# Shaping a nanobody against an ABM domain protein

The target is an ABM domain-containing protein from Actinomycetota, and the sequence used here may be just one domain of it.

Target sequence: MVITAIFEAKPGKADQLRKELENGARQSWQEAGVLSYAVHELSDKPGVFMNIEVYRDEDAFKSHLDSPHVKAFLGMLDDLLANPLTVYQARALFAGENPKSSI

Starting nanobody: EVQLLESGGGEVQPGGSLRLSCAASGFTLDSAFMSWYRQAPGKQREWVSTIWYDILIYYAESVKGRFTISRDNAKNTLYLQMSSLRAEDTAVYYCAKNTAFGAPSEDDDDDYWGQGTLVTVKP

A model of the two together, with the target as the first chain:
Amino acid sequence: MVITAIFEAKPGKADQLRKELENGARQSWQEAGVLSYAVHELSDKPGVFMNIEVYRDEDAFKSHLDSPHVKAFLGMLDDLLANPLTVYQARALFAGENPKSSI
Amino acid sequence: EVQLLESGGGEVQPGGSLRLSCAASGFTLDSAFMSWYRQAPGKQREWVSTIWYDILIYYAESVKGRFTISRDNAKNTLYLQMSSLRAEDTAVYYCAKNTAFGAPSEDDDDDYWGQGTLVTVKP
């Protein structure tokens, strides 16, 4: 299960959002059901971030959402984001056919 | 196949309340982006609210504090609890399954829509 999420920080909130995204990533890496969790900042839009997240299955994603660290992070977003979170939900195609095709 | 059936519309006095329901079949609600939209006579359809996993819940500014979106996964049913209703809330209300949240509208053709339920708030 693949999640792409886009976070646009409010003016003056980019550094705080970056720190919270790092904290979330470090905790997500400890979750067995998280196969990949990668945080990116857009090259030409400082303060706009993109997560590419891969979960073992839907149950693993639900467990991630129910975790205390994710709940705390989602609770901060009204104060940090200029716009509502953008989310794409997808399934991996060709996963495992080559080391470069998946995580 | 995906099917959405709205119910619970009707006439109500200003300040009143209604609860709309949307029975879903052909897919599981819990992981879907589910939304309510409304269309007043002679106006474009407008977004009202979206829910995903009971955690990502957003409202149009015009309904914040008055409307509550929710779902019951065991019944595969989406709800819109409307309170403090005003004449400007009069519209046909549509349940939708969206393909993405926050994405550009070019993917709207992949969305699934109900037939709508009429809400009339008397002047």

The site combines a helical surface, including target Glu58, Phe61, Lys62, Leu65 and Leu74, with a strand running from Thr86 to Gln89 and the loop that leads into it. Residues are numbered sequentially along each chain, not by an antibody scheme.

At the start, the binder's Asp30 forms a salt bridge with target Lys62, and its Trp52 rests against target Ile3, Phe61, Val87 and Gln89. Of the three binding loops, CDR2 mainly faces the helices, CDR3 follows the strand, and CDR1 reaches both.

Each candidate is made from the parent sequence, meaning the best design so far, and is compared with it. All structures and shifts in binding described here come from computation, not from measurement.

## The helical surface and the strand

What does L56D, in CDR2, do to the interaction?

Predicted binding is reduced, and the change is dropped. The binder's Leu56 lies against target Leu74, whereas the aspartate candidate cannot be placed reliably, so its contacts are unknown. A likely cost is putting a charge, which prefers water, beside a hydrophobic side chain.

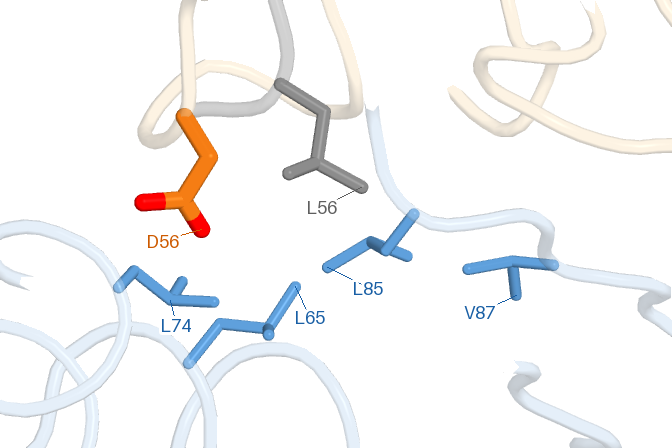
L56D is shown with the old side chain in gray, the new one in orange, and target Leu65, Leu74, Leu85 and Val87 in blue. These views use one predicted model apiece and draw its polar contacts as dashes; some don't hold up in repeat predictions, and the text doesn't count them.

How does A100H, in CDR3, fare?

The modelled interaction gets stronger, and this candidate becomes the parent sequence. Both alanine and histidine sit against target Tyr88. The histidine ring plausibly covers more of that aromatic side chain than a methyl group can.

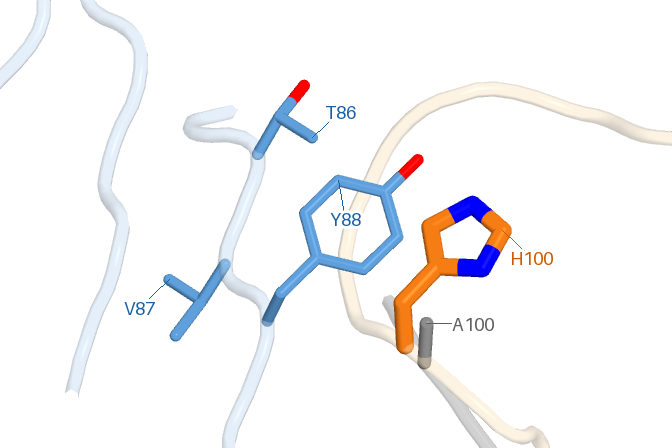
A100H is shown beside target Thr86, Val87 and Tyr88.

What follows from F101M, one position along?

Predicted binding is improved, and Met101 joins His100 in the parent sequence. Old and new residues alike touch target Val87 and share a backbone-to-backbone hydrogen bond with it. These contacts do not explain the gain, though flexible methionine may fit the strand more comfortably than a rigid ring.

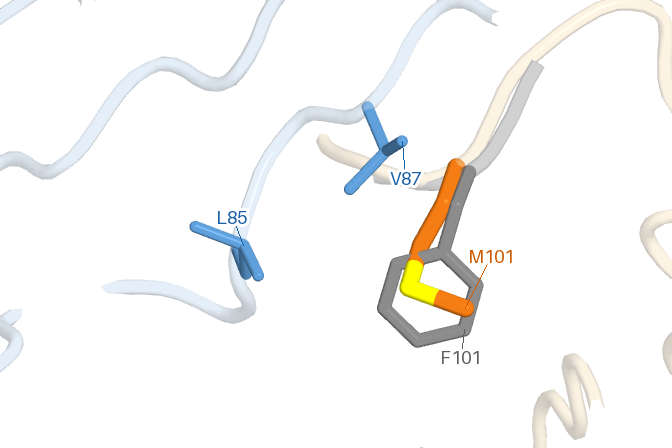
F101M is shown with target Leu85 and Val87.

What is the effect of F33R, in CDR1?

The modelled interaction gets much weaker, so Phe33 stays. Its ring lies across target Val87 and Gln89, while the arginine candidate yields no trustworthy bound structure. A long, charged side chain is probably a poor substitute for a flat, nonpolar face over the valine.

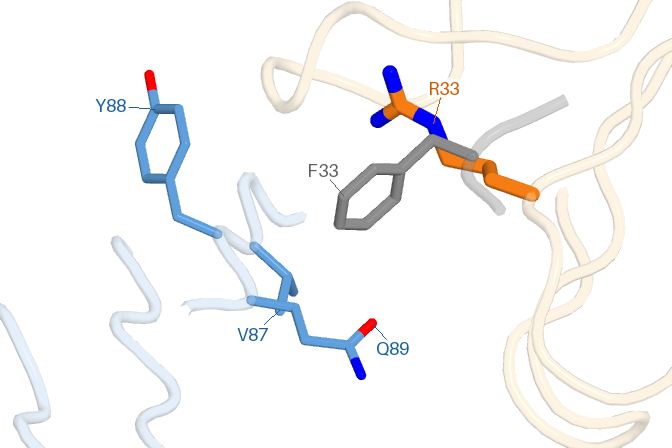
F33R is shown near target Val87, Tyr88 and Gln89.

How does H100W, in CDR3, compare with the parent sequence?

Predicted binding is greatly reduced, and His100 is kept. Tryptophan retains the contact with target Tyr88 and adds Thr86, and the binder's Ser31 gains a hydrogen bond to target Glu58. The added contacts do not account for the loss. Perhaps this position suits a modest ring but cannot take a double one without strain.

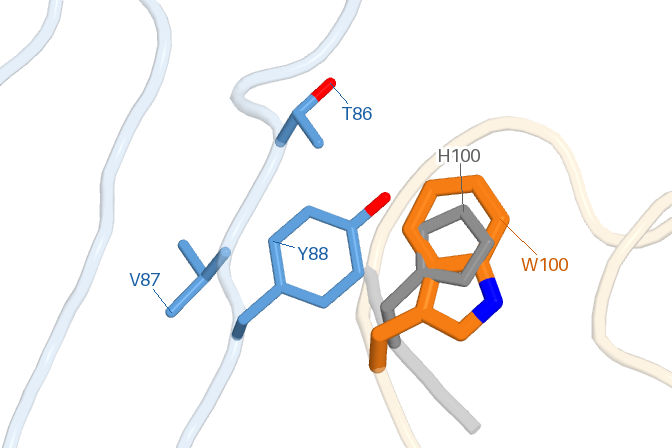
H100W is shown against target Thr86, Val87 and Tyr88.

What happens with M101S, in the same loop?

The modelled interaction weakens, leaving Met101 in place. Serine keeps the backbone pairing with target Val87 and adds hydrogen bonds to the backbone of Leu85 and Val87, but it gives up methionine's packing against Val87. That nonpolar contact seems to be worth more than hydrogen bonds that must compete with water.

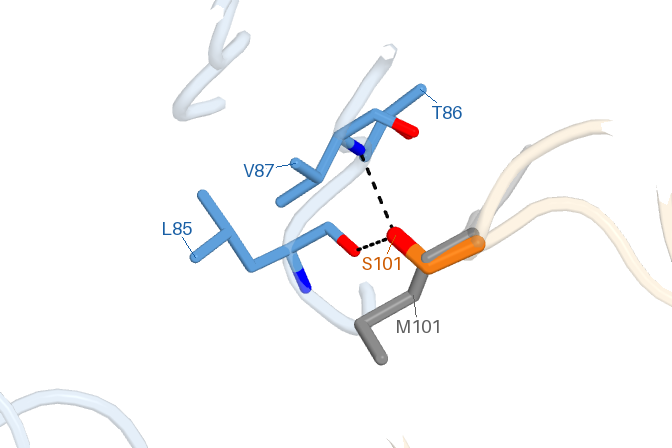
M101S is shown alongside target Leu85, Thr86 and Val87.

## Aromatic side chains over helix and strand

What does Y53N do in CDR2?

Predicted binding falls sharply, and the parent sequence stands. The binder's Tyr53 hydrogen-bonds to target Glu58 and nestles against Phe61, Lys62 and Leu65, of which asparagine reaches only Leu65. The binder's Tyr58 also loses its packing against target Leu85. Asparagine appears too short to replace either the ring or its polar tip.

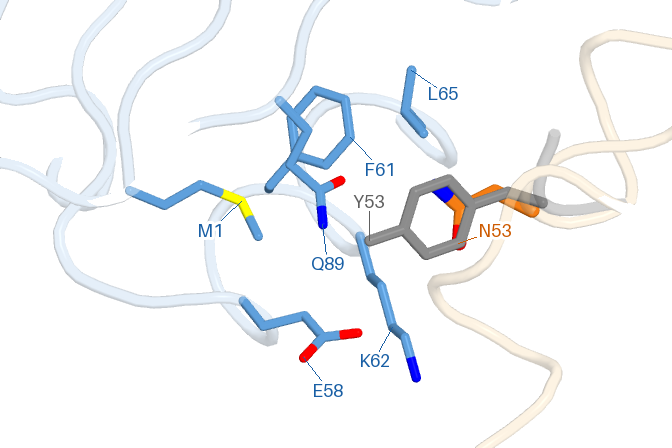
Y53N is shown among target residues including Glu58, Phe61, Lys62 and Leu65.

How do F33N in CDR1 and M101I in CDR3 fare together?

The modelled interaction is much weaker, and neither change is kept. In the parent sequence, Phe33 covers target Val87 and Gln89, while Met101 meets Val87 through both packing and a backbone hydrogen bond. The candidate has no dependable placement to compare. Losing the ring is a plausible cause, given F33R, but the two changes cannot be separated.

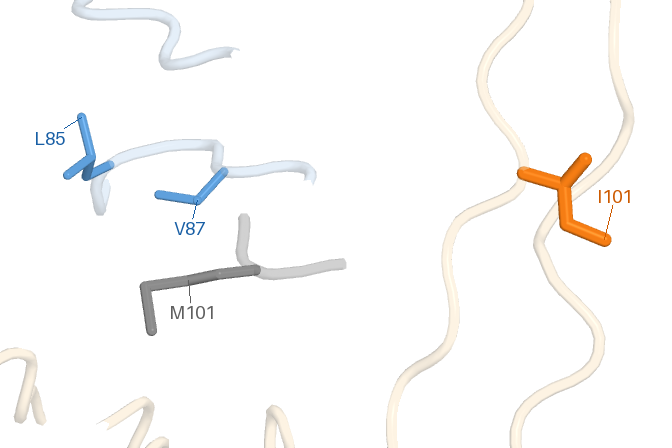
M101I is shown near target Leu85 and Val87, with the candidate laid onto the earlier design's pose.

What comes of F33M, in CDR1?

Predicted binding is reduced, so phenylalanine remains. Methionine only grazes target Val87 and Gln89, where the ring packs, and the binder's Tyr58 loses contact with target Pro84. Together with the other replacements here, this suggests that nonpolar character helps but that the flat aromatic shape matters too.

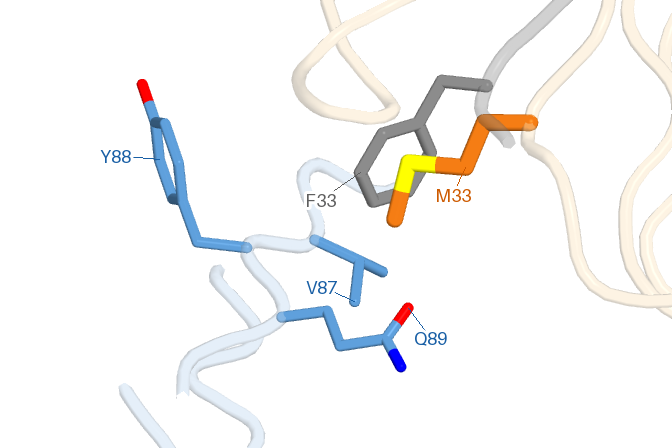
F33M is shown with target Val87, Tyr88 and Gln89.

## Around the target's helical leucines

What results from pairing I55V in CDR2 with D109P in CDR3?

The modelled interaction strengthens, and both changes enter the parent sequence. The binder's Ile55 touches target Leu65 and Lys71, whereas Val55 touches Leu65 and Leu74. Position 109 makes no lasting target contact as either residue. Valine may suit the two leucines, or proline may stiffen CDR3, but neither change is tested alone.

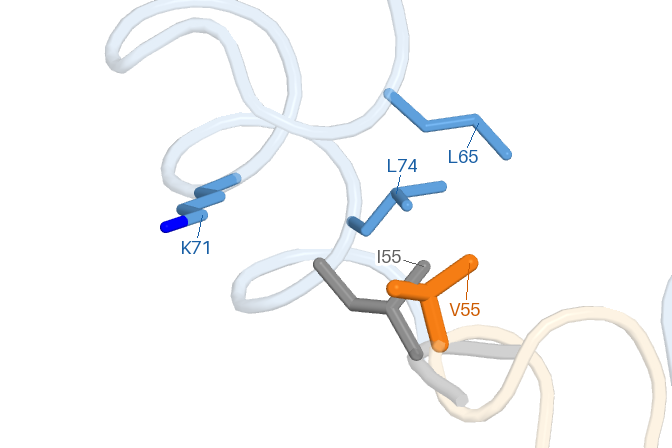
I55V is shown near target Leu65, Lys71 and Leu74.

How does the design respond to L56I, in CDR2?

Predicted binding is improved, and Ile56 is carried forward. Leucine contacts target Leu74 and Leu85 in the parent sequence, while isoleucine contacts only Leu74, so the contacts offer no clear explanation. Read alongside L56D, the result suggests a hydrophobic position where the branching of the side chain affects the fit.

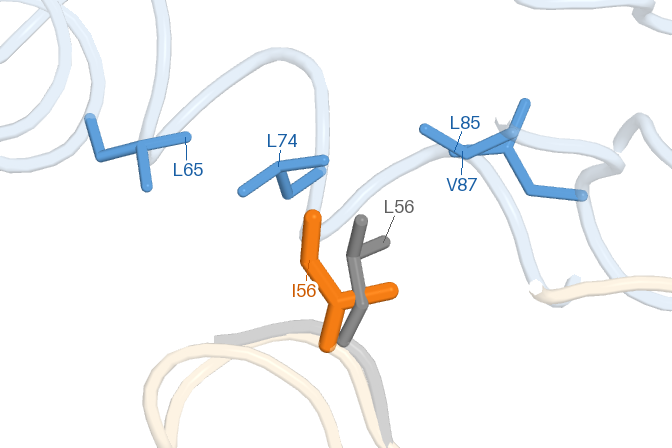
L56I is shown with target Leu65, Leu74, Leu85 and Val87.

## CDR3 and the loop leading into the strand

What does P104D do in CDR3?

Predicted binding is essentially unchanged, and the parent sequence is retained. Neither proline nor aspartate holds a steady contact with the target, which may explain the tolerance. The binder's Ser31 loses its backbone hydrogen bond to target Gln89 at no evident cost.

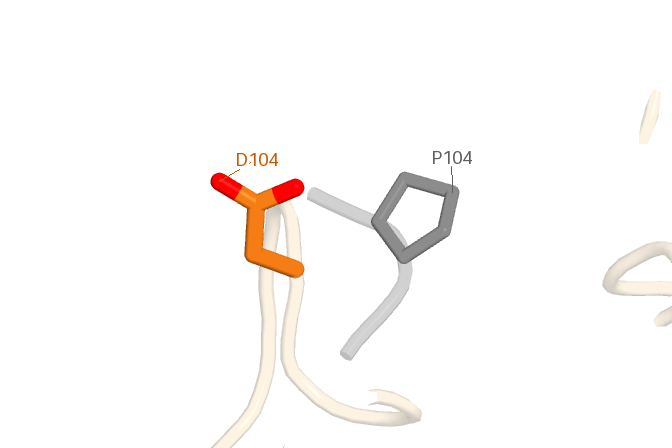
P104D is shown with no target residue close enough to draw.

What happens when A103P accompanies P104D?

The modelled interaction stays about as strong, and the pair is not adopted. The binder's Ala103 only brushes target Thr86, while Pro103 rests on Asn83; position 104 still has no steady partner. Elsewhere, binder Trp47 gains contact with target Pro84, and binder Tyr58 loses its hydrogen bond to the backbone of target Leu85. These shifts may cancel, or each may be minor.

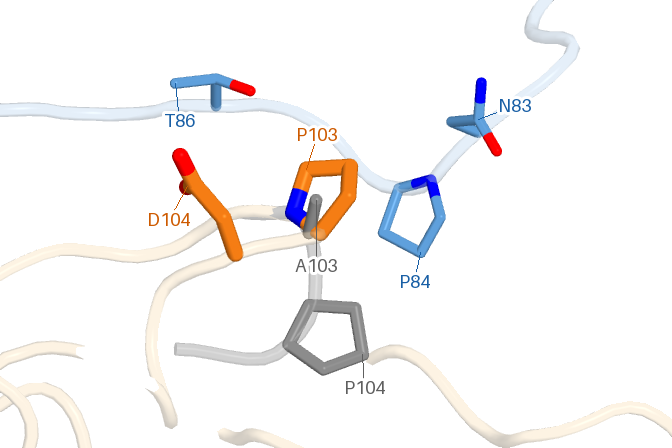
A103P and P104D are shown near target Asn83, Pro84 and Thr86.

How does D111N, further along CDR3, fare?

Predicted binding holds roughly level, so Asp111 stays. Neither side chain engages the target consistently, suggesting that this charge matters little. The hydrogen bonds from binder Ser31 to target Gln89 and from binder Tyr58 to target Leu85 both disappear without a clear penalty.

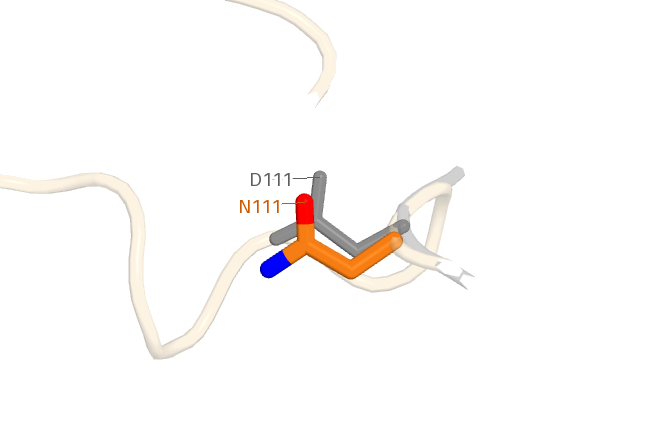
D111N is shown without target residues, as none lies near enough.

What does A103P do on its own?

It leaves predicted binding about the same and is not carried forward. Alanine skims target Thr86, and proline skims both Pro84 and Thr86. Such glancing contacts probably contribute little in either case.

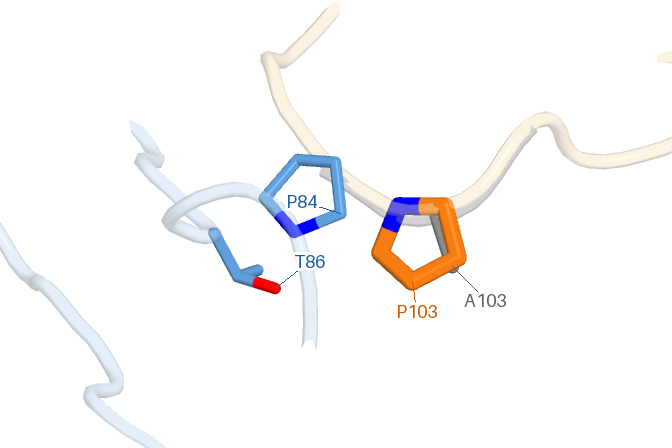
A103P is shown beside target Pro84 and Thr86.

What is the effect of G102E, also in CDR3?

The modelled interaction becomes far weaker, and Gly102 is retained. Glycine lightly touches target Leu85 and Thr86, and glutamate does the same while also brushing Tyr88, which hardly explains so large a loss. The loop may need a backbone shape that favors glycine, or a charge may be unwelcome so near the strand.

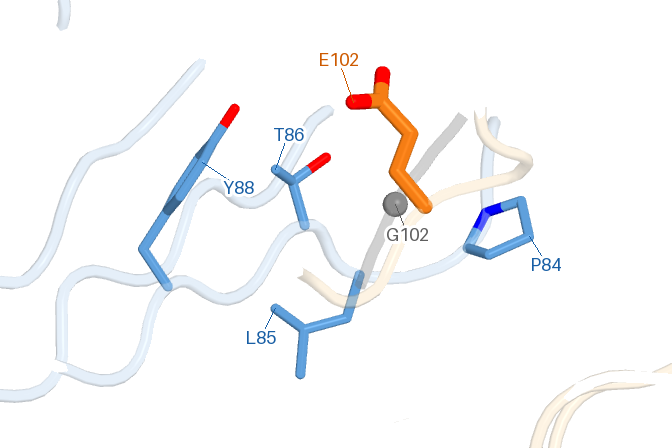
G102E is shown with target Pro84, Leu85, Thr86 and Tyr88.

## The whole interface

The best design carries I55V, L56I, A100H, F101M and D109P. Its predicted binding is greatly improved over the start, although confidence in the modelled interface is only moderate.

Final nanobody: EVQLLESGGGEVQPGGSLRLSCAASGFTLDSAFMSWYRQAPGKQREWVSTIWYDVIIYYAESVKGRFTISRDNAKNTLYLQMSSLRAEDTAVYYCAKNTHMGAPSEDDPDDYWGQGTLVTVKP

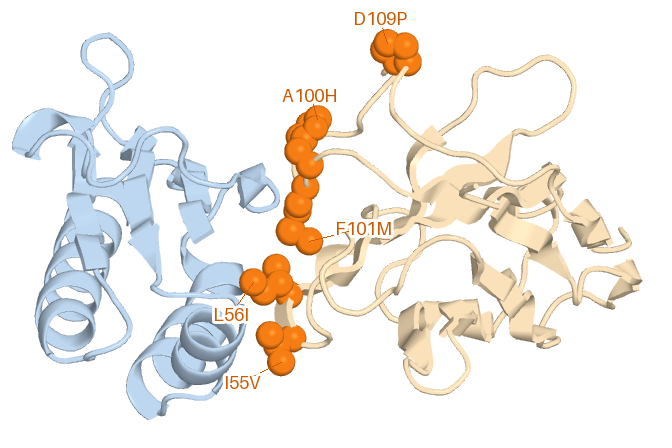
The final complex is shown with the target in pale blue, the binder in pale orange, and side chains that differ from the start as orange spheres.

Along the target's strand, the predictions favor a binder with Phe33 over Val87 and Gln89, a modest ring such as His100 against Tyr88, and a flexible, nonpolar Met101 whose backbone pairs with Val87, followed by Gly102. On the helices, they favor binder Tyr53 for its packing and its hydrogen bond to target Glu58, and hydrophobic Ile56 against target Leu74. The binder's Val55 and Pro109 are supported only as a pair. Its Asp30, Ser31, Trp52 and Tyr58 also contact the target but are never varied, while positions 103, 104 and 111 tolerate the changes tried.

The predictions argue against removing the binder's rings at 33 and 53, placing an acidic residue at 56 or 102, enlarging 100 to tryptophan, or trading the packing at 101 for hydrogen bonds. Overall, they favor side chains of fitting size and shape over those that simply make more contacts.